# Recognizing an acidic surface on YqzH

A surface crowded with carboxylates poses a chemical problem: each acid is well solvated, and a partner that covers it must compensate for the water it displaces. The site considered here, on the uncharacterized protein YqzH from *Bacillus subtilis*, spreads glutamates and aspartates over helices and a connecting loop, among alanines, tyrosines and an arginine. The binder is an antibody Fv. All structures and binding effects described here are computed, not measured.

Target sequence: MEKFVEKMLGQALRQYGRNVAIDPLSPYEKQSLKAALQERRNEEPDEDLHAHIEDIIYDYVTNQGLFS

Starting design: VH: EVQLLESGGGLVQPGGSLRLSCAASGFIRYKRPMSWVRQAPGKGLEWVSSINGNGDSTYYADSVKGRFTISRDNSKNTLYLQMNSLRAEDTAVYYCARWPLTTPSSKEPSFVWGQGTTVTVSS VL: QAVLTQPASLSASPGASASLTCTLRSGFNVGGYSIYWYQQKPGSPPQYLLRYLSELLKQQGSGVPSRFSGSKDASANAGILLISGLQSEDEADYYCMINHNYRLVFGGGTKLTVL

Folding the sequences together gives this model.
């Protein structure tokens, strides 16, 4: 669980209007997103880490209604 | 919701060729990997092939490698399986499947499966 | 290679529970994979039941009764499908699957008979 991964998650969220410095990820959000990332890496191990994170965050944001 | 419809199955002699298609319709948010899975009569499920979202990486079961080619046309939302040098053991129902979205909190189905198309390889 | 092993058959009485196991070959850790479960009745395509990665990260298929549940036995390196309150319509073939390195790895299936 790298602080680098958490920074990348925060950067991806900022593109959708969430600033984690003001609105931090909860422990449950962190756990859920990191587990999804690990599963993705086991399924598609040669896919770029940045691509995994962008896909996970886009799906999280759109399914959680963060833009409405 | 995404719906998948396979076509192109039929009766073919050993050594022949067939091209399966899988048309995707409905709301499509991402170009996710897709797969072909088959089931021979009275047998279990067998993975055949997968293709990544872009279509530039392909994967095959050893039993079909060199004979089958998976491809996709993302402008038509269609997945293909070109099957050459067909054998009796290729007789099965062939399903296409779109891989799930990655978020564990999604209410979307795991894999989206088609209804299947039947391939019979017989003299 | 990743391999999933299921018992070929299982019988249980109406109203009882059935525990269907799905064992991942040693060398691969069941904890790092979602276990997908499918039900198949004769003449029909497989129907998605549920996905289980962990208690925090699981998904029930749409319309699937709550008496179907997933879990894992880490010591056996296995996924488990528990069906409680068995009904006659639960008689079917049950497949587990993991997705490993672009390959969909299926178990051989378990035929559940409800006596």
């Amino acid at each position: 669980m790298e602080k680098f991964v958490e920074k990348m998650l925060g950067q991806a969220l900022r593109q959708y209007g969430r600033n984690v410095a003001i609105d931090p990820l909860s422990p449950y959000e962190k756990q859920s997103l990191k587990a999804a990332l690990q599963e993705r890496r086991n399924e598609e191990p040669d896919e770029d880490l940045h691509a995994h994170i962008e896909d996970i965050i886009y799906d999280y944001v759109t399914n959680q209604g963060l833009f409405s | 919701e995404v719906q998948l419809l396979e076509s192109g199955g039929g009766l073919v002699q050993p050594g022949g060729s067939l091209r399966l298609s899988c048309a995707a319709s409905g709301f499509i948010r991402y170009k996710r990997p897709m797969s072909w899975v088959r089931q021979a009569p009275g047998k279990g499920l067998e993975w055949v092939s997968s293709i990544n979202g872009n279509g530039d990486s392909t994967y095959y079961a050893d039993s079909v490698k060199g004979r089958f080619t998976i491809s996709r046309d993302n402008s038509k939302n269609t997945l293909y399986l070109q099957m050459n040098s067909l054998r009796a053991e290729d007789t099965a129902v062939y399903y296409c499947a779109r891989w799930p979205l990655t978020t564990p909190s999604s209410k979307e189905p795991s894999f989206v499966w088609g209804q299947g198309t039947t391939v019979t390889v017989s003299s | 290679q990743a391999v999933l092993t299921q018992p070929a058959s299982l019988s249980a009485s109406p109203g009882a529970s059935a525990s269907l196991t799905c064992t991942l070959r040693s060398g691969f850790n069941v904890g790092g994979y979602s276990i997908y479960w499918y039900q198949q009745k004769p003449g029909s395509p497989p129907q998605y039941l549920l996905r289980y990665l962990s208690e925090l990260l699981k998904q029930q298929g749409s319309g699937v009764p709550s008496r179907f549940s997933g879990s894992k036995d880490a010591s056996a390196n296995a996924g488990i499908l528990l069906i409680s309150g068995l009904q006659s319509e639960d008689e079917a073939d049950y497949y587990c699957m993991i997705n490993h390195n672009y390959r969909l790895v299926f178990g051989g299936g378990t035929k559940l008979t409800v006596l």

Numbering is sequential along each chain and follows no antibody convention. At the start, the heavy chain meets target Arg40, Glu44, Tyr58 and Asp59, while the light chain reaches from target Ser32 to Asp46. Each round is made from, and compared with, the baseline, meaning the best design so far. Only improvements are carried forward.

## Round 1

With light-chain Ser34→Tyr, the predicted interaction with the target suffers. The serine, in CDR-L1, hydrogen-bonds to target Glu39. The variant cannot be placed reliably on the target, so its contacts are unknown; perhaps a phenol ring does not fit where the small side chain does.

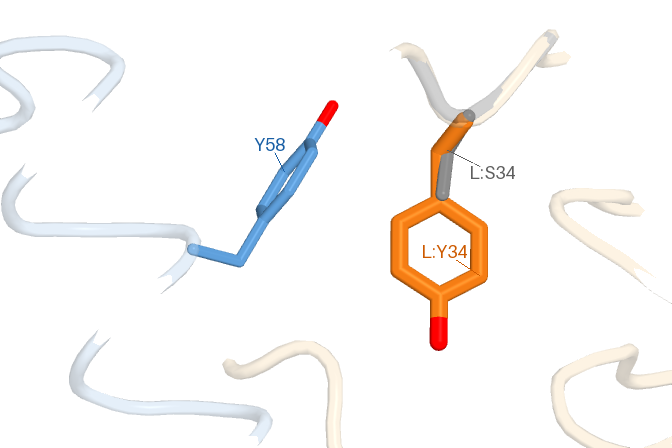
Light-chain Ser34→Tyr with target Tyr58, the old binder laid onto the new pose; the old side chain is gray, the new one orange and the target blue. Dashes in these pictures mark polar contacts in a single prediction; the discussion ignores those that don't recur across predictions.

## Round 2

Against the baseline, light-chain Tyr102→Asn is computed to be about equivalent. This CDR-L3 residue keeps its backbone hydrogen bond to target Glu43 but gives up its contacts with target Glu44 and Asp46. New heavy-chain contacts, including a hydrogen bond from Thr102 to target Asp59, may compensate.

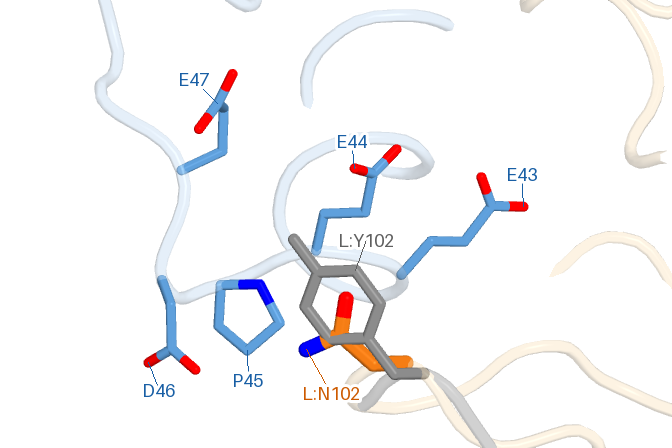
Light-chain Tyr102→Asn beside target Glu43 through Glu47.

## Round 3

If heavy-chain Trp99→Arg were made, binding would be expected to improve. The CDR-H3 tryptophan rests against target Glu44, whereas arginine forms salt bridges with target Glu43 and Glu44. That pairing, or relief from the bulky ring, apparently outweighs the approach to the like charge of target Arg40. This variant becomes the baseline.

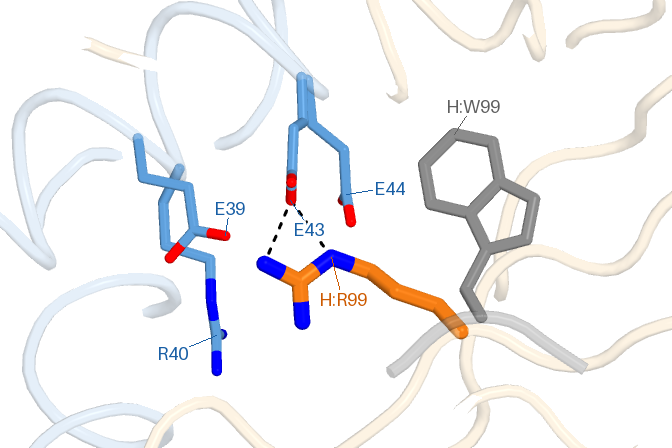
Heavy-chain Trp99→Arg among target Glu39, Arg40, Glu43 and Glu44.

## Round 4

After light-chain Leu53→Phe, modelled binding moves downward. The CDR-L2 leucine lies against target Ala36 and Glu39; the ring lies against Ala35, Gln38 and Glu39. Light-chain Tyr33 and Leu56 lose packing, and light-chain Asn101 loses a backbone bond to target Glu43, suggesting that the rigid ring unsettles the chain's fit.

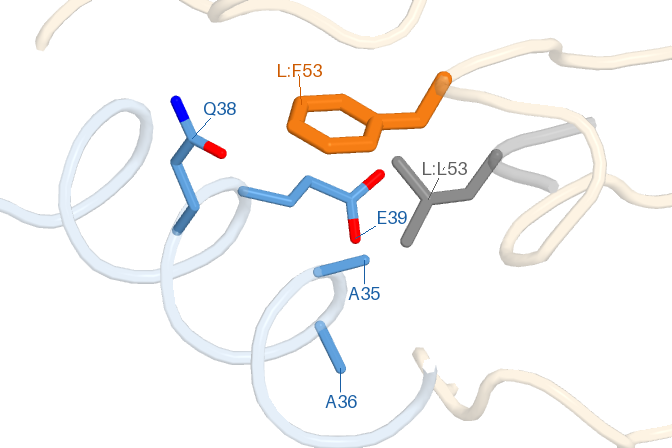
Light-chain Leu53→Phe with target Ala35, Ala36, Gln38 and Glu39.

## Round 5

Changed by light-chain Tyr102→Gly, the binder is predicted to hold the target about as strongly. Tyrosine covers target Glu44 through Asp46, while glycine only grazes Asn42 and Glu43. The binder shifts, and heavy-chain Thr102 gains contacts with target Asp55 and Asp59, which may offset the loss.

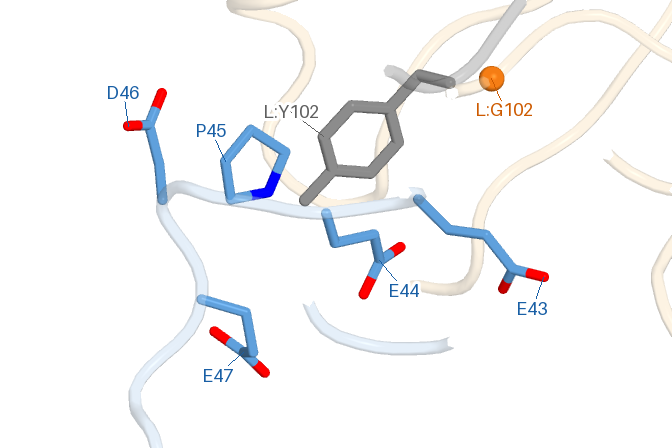
Light-chain Tyr102→Gly beside target Glu43 through Glu47.

## Round 6

Heavy-chain Ser57→His/light-chain His100→Thr yields a binder predicted to be roughly equal to the baseline. The new CDR-H2 histidine settles against target Asp46, which serine scarcely reaches. Light-chain position 100 stays marginal to target Asn42 and Glu43. The pose moves, adding contacts with target Glu47 but breaking the bridge from heavy-chain Arg99 to target Glu43, an apparently even trade.

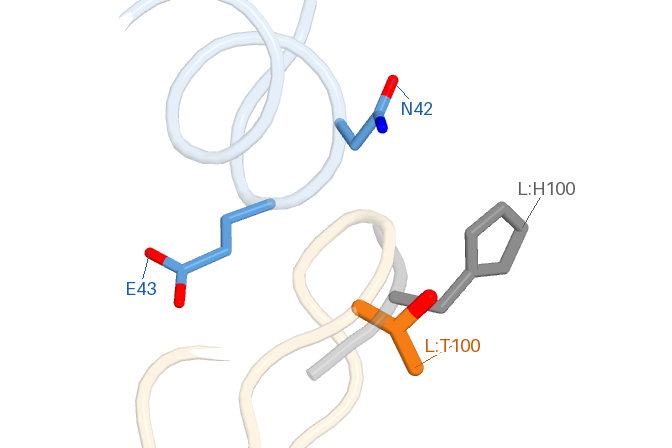
Light-chain His100→Thr near target Asn42 and Glu43.

## Round 7

With heavy-chain Tyr30→Arg, the predicted interaction benefits. The CDR-H1 tyrosine only brushes target Glu54 and Tyr58, but arginine forms salt bridges with target Glu44, Glu47 and Asp55. Its long reach and broad, charged guanidinium group plausibly suit this cluster of acids. Heavy-chain Arg29 and Arg99 also gain bridges, to target Asp55 and Glu39 respectively. The change joins the baseline.

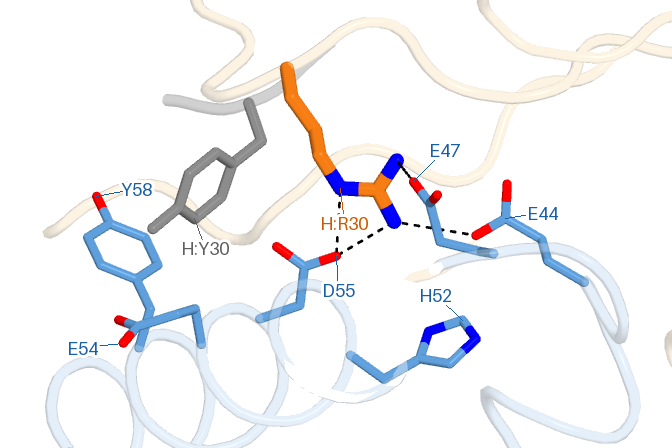
Heavy-chain Tyr30→Arg with target Glu44, Glu47, Glu54, Asp55 and Tyr58.

## Round 8

Against the baseline, light-chain Leu57→Arg is computed to be far worse. The CDR-L2 leucine sits against target Ser32, and the variant has no dependable pose from which to read a cause. Arginine may be too long or too polar here; an acidic target evidently does not reward positive charge everywhere.

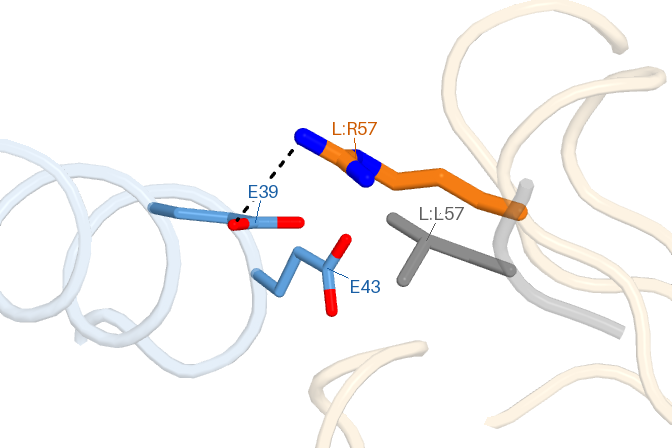
Light-chain Leu57→Arg with target Glu39 and Glu43, the old binder laid onto the new pose.

## Round 9

If heavy-chain Arg99→Lys were made, predicted binding would be essentially untouched. Lysine keeps the salt bridges to target Glu39 and Glu43, although the binder shifts and some CDR-L2 packing is lost. Either cation seems to serve, and the baseline retains arginine.

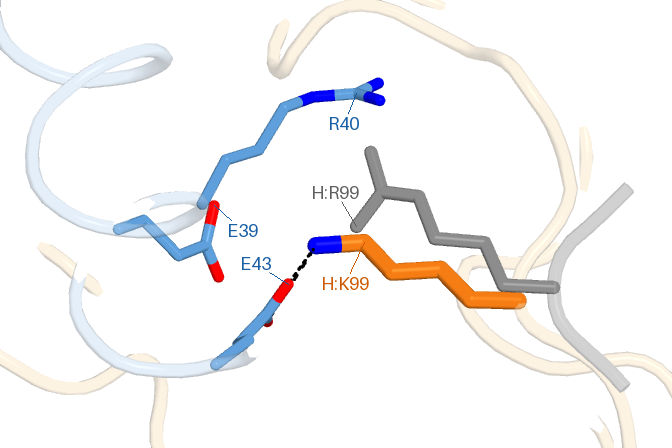
Heavy-chain Arg99→Lys with target Glu39, Arg40 and Glu43.

## Round 10

After heavy-chain Arg30→Gly/Thr102→Val, modelled binding declines. Glycine forfeits the bridges to target Glu44, Glu47 and Asp55. In CDR-H3, valine meets target Thr62, where threonine hardly reached Tyr58. Heavy-chain Arg29 and Arg32 also lose bridges. The weakened charge network is the likelier cause, though the two changes are not separated.

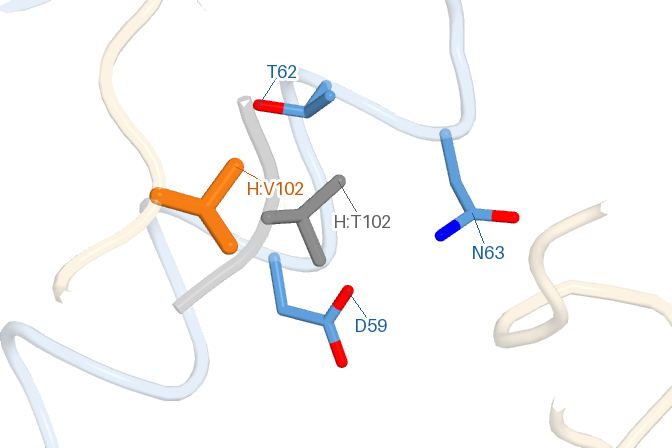
Heavy-chain Thr102→Val with target Asp59, Thr62 and Asn63.

## Round 11

Changed by light-chain Leu53→Met, the binder is expected to bind about as strongly. Methionine keeps leucine's packing with target Ala35 and Glu39, though not with Ala36. A flexible aliphatic chain seems to follow this helix face more easily than phenylalanine does, without improving on leucine.

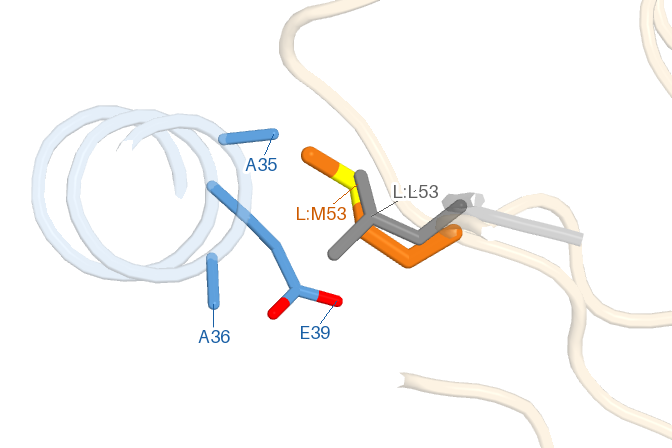
Light-chain Leu53→Met with target Ala35, Ala36 and Glu39.

## Round 12

Heavy-chain Arg99→Tyr/light-chain Asn99→Gln yields a far looser binder in the prediction. In the baseline, the arginine bridges target Glu39 and Glu43, and the CDR-L3 asparagine lies against that same Glu43. No trustworthy arrangement emerges for the variant. Added bulk together with lost charge could be responsible, but neither change can be blamed alone.

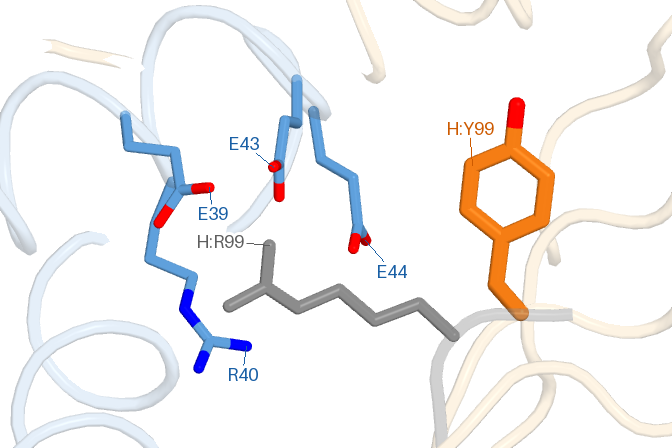
Heavy-chain Arg99→Tyr with target Glu39, Arg40, Glu43 and Glu44.

## Round 13

With heavy-chain Arg99→Ser/Leu101→Tyr, the predicted interaction benefits. Serine abandons the bridges to target Glu39 and Glu43 and makes no lasting contact. Where leucine touched target Asp55, tyrosine hydrogen-bonds to target Glu39 and lies against Arg40 and Asp59. Light-chain Leu56 and Leu57 gain packing with target Tyr60 and Asp59, respectively.

The small serine may leave room for the ring, whose hydroxyl takes over an acid that arginine had served. Credit belongs to the pair, and both changes enter the baseline.

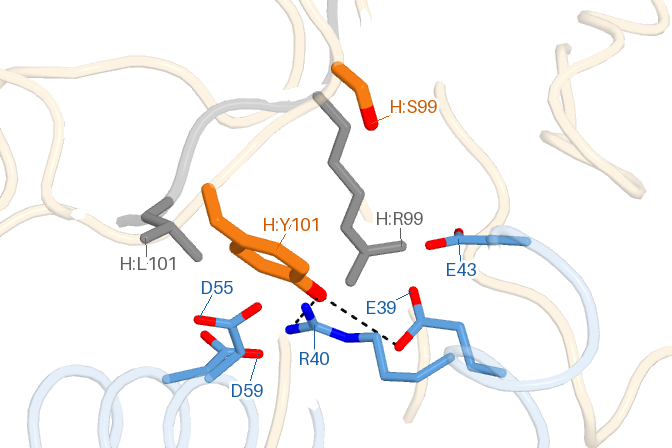
Heavy-chain Arg99→Ser/Leu101→Tyr with target Glu39, Arg40, Glu43, Asp55 and Asp59.

## Round 14

Against the baseline, heavy-chain Tyr101→Lys/light-chain Asn101→Leu is computed to be about equivalent. Lysine finds no stable partner in place of the tyrosine's contacts. Leucine preserves asparagine's backbone bond to target Asn42 and its packing with Pro45. New contacts from heavy-chain Arg30 and Thr102 may help, but they do not clearly explain why losing the tyrosine costs so little.

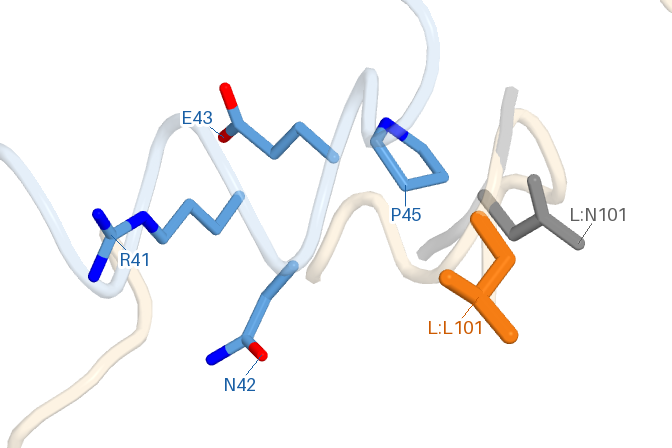
Light-chain Asn101→Leu with target Arg41, Asn42, Glu43 and Pro45.

## Round 15

If heavy-chain Arg30→Gly/light-chain Tyr102→Phe were made, binding would be expected to be severely compromised. Glycine loses the bridges to target Glu47 and Asp55, and neighboring heavy-chain Arg29 and Arg32 lose bridges too. Phenylalanine keeps tyrosine's contacts except the hydrogen bond to target Asp46. Since that position tolerated harsher changes earlier, the missing arginine is the more probable cause.

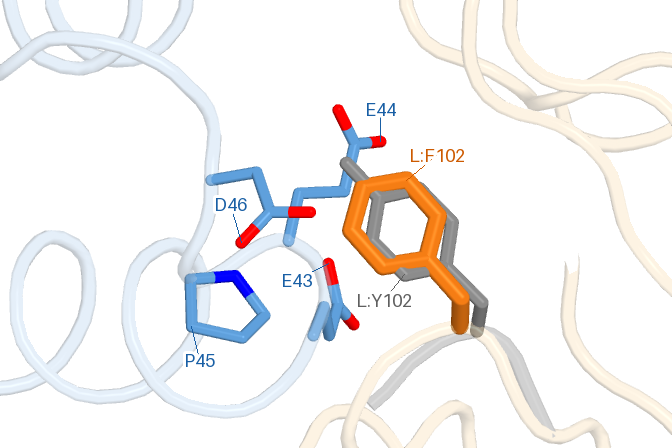
Light-chain Tyr102→Phe beside target Glu43 through Asp46.

## Round 16

After heavy-chain Arg30→Tyr/light-chain Glu55→Asp, modelled binding moves downward. Tyrosine holds no steady contact where arginine bridged target Glu47 and Asp55, and heavy-chain Arg29 and Arg32 also release target Asp55. The CDR-L2 acid remains peripheral, near target Tyr28 before and Asn63 after. Together with round 7, this points to the loss of arginine.

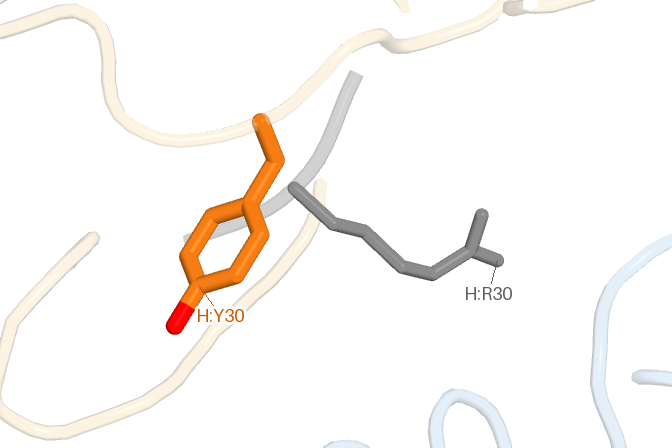
Heavy-chain Arg30→Tyr, the old binder laid onto the new pose, with no target residue near enough to draw.

## The resulting design

The best design is that of round 13: VH: EVQLLESGGGLVQPGGSLRLSCAASGFIRRKRPMSWVRQAPGKGLEWVSSINGNGDSTYYADSVKGRFTISRDNSKNTLYLQMNSLRAEDTAVYYCARSPYTTPSSKEPSFVWGQGTTVTVSS VL: QAVLTQPASLSASPGASASLTCTLRSGFNVGGYSIYWYQQKPGSPPQYLLRYLSELLKQQGSGVPSRFSGSKDASANAGILLISGLQSEDEADYYCMINHNYRLVFGGGTKLTVL

It carries heavy-chain Tyr30→Arg/Trp99→Ser/Leu101→Tyr, with the light chain unchanged. It is predicted to bind far better than the starting design, and its interface is modelled with moderate confidence.

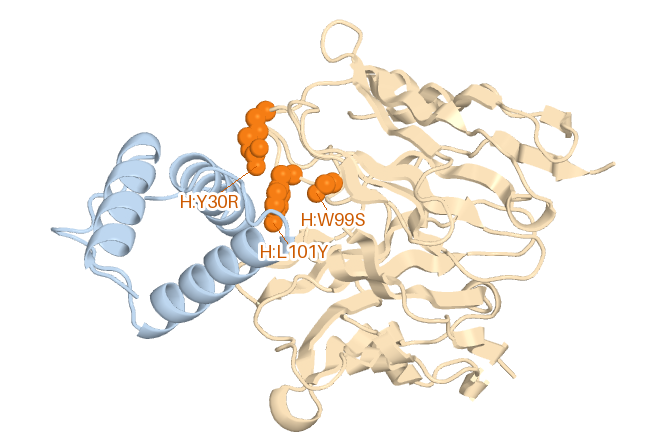
The whole final complex, target pale blue and binder pale orange, with side chains that differ from the start as orange spheres.

## What this target asks of a binder

The predictions favor positive charge placed where the target's acids converge. Heavy-chain Arg29, Arg30 and Arg32 together engage target Glu44, Glu47 and Asp55. The evidence is clearest for Arg30: introducing it alone helps, and every paired change that removes it fares worse.

In CDR-H3, they favor a small heavy-chain Ser99 paired with Tyr101, which reaches target Glu39, Arg40 and Asp59, although the tyrosine does not appear indispensable. Alongside heavy-chain Leu101, either arginine or lysine serves at position 99.

On the light chain, they favor a small hydrogen-bonding Ser34 facing target Glu39, leucine or methionine at position 53, and leucine at 57. Light-chain positions 101 and 102 pair with the backbone of target Asn42 and Glu43 and tolerate varied side chains.

The changes to avoid, by these predictions, are aromatic rings at light-chain positions 34 and 53, arginine at light-chain 57, probably a large aromatic at heavy-chain 99, and the loss of heavy-chain Arg30.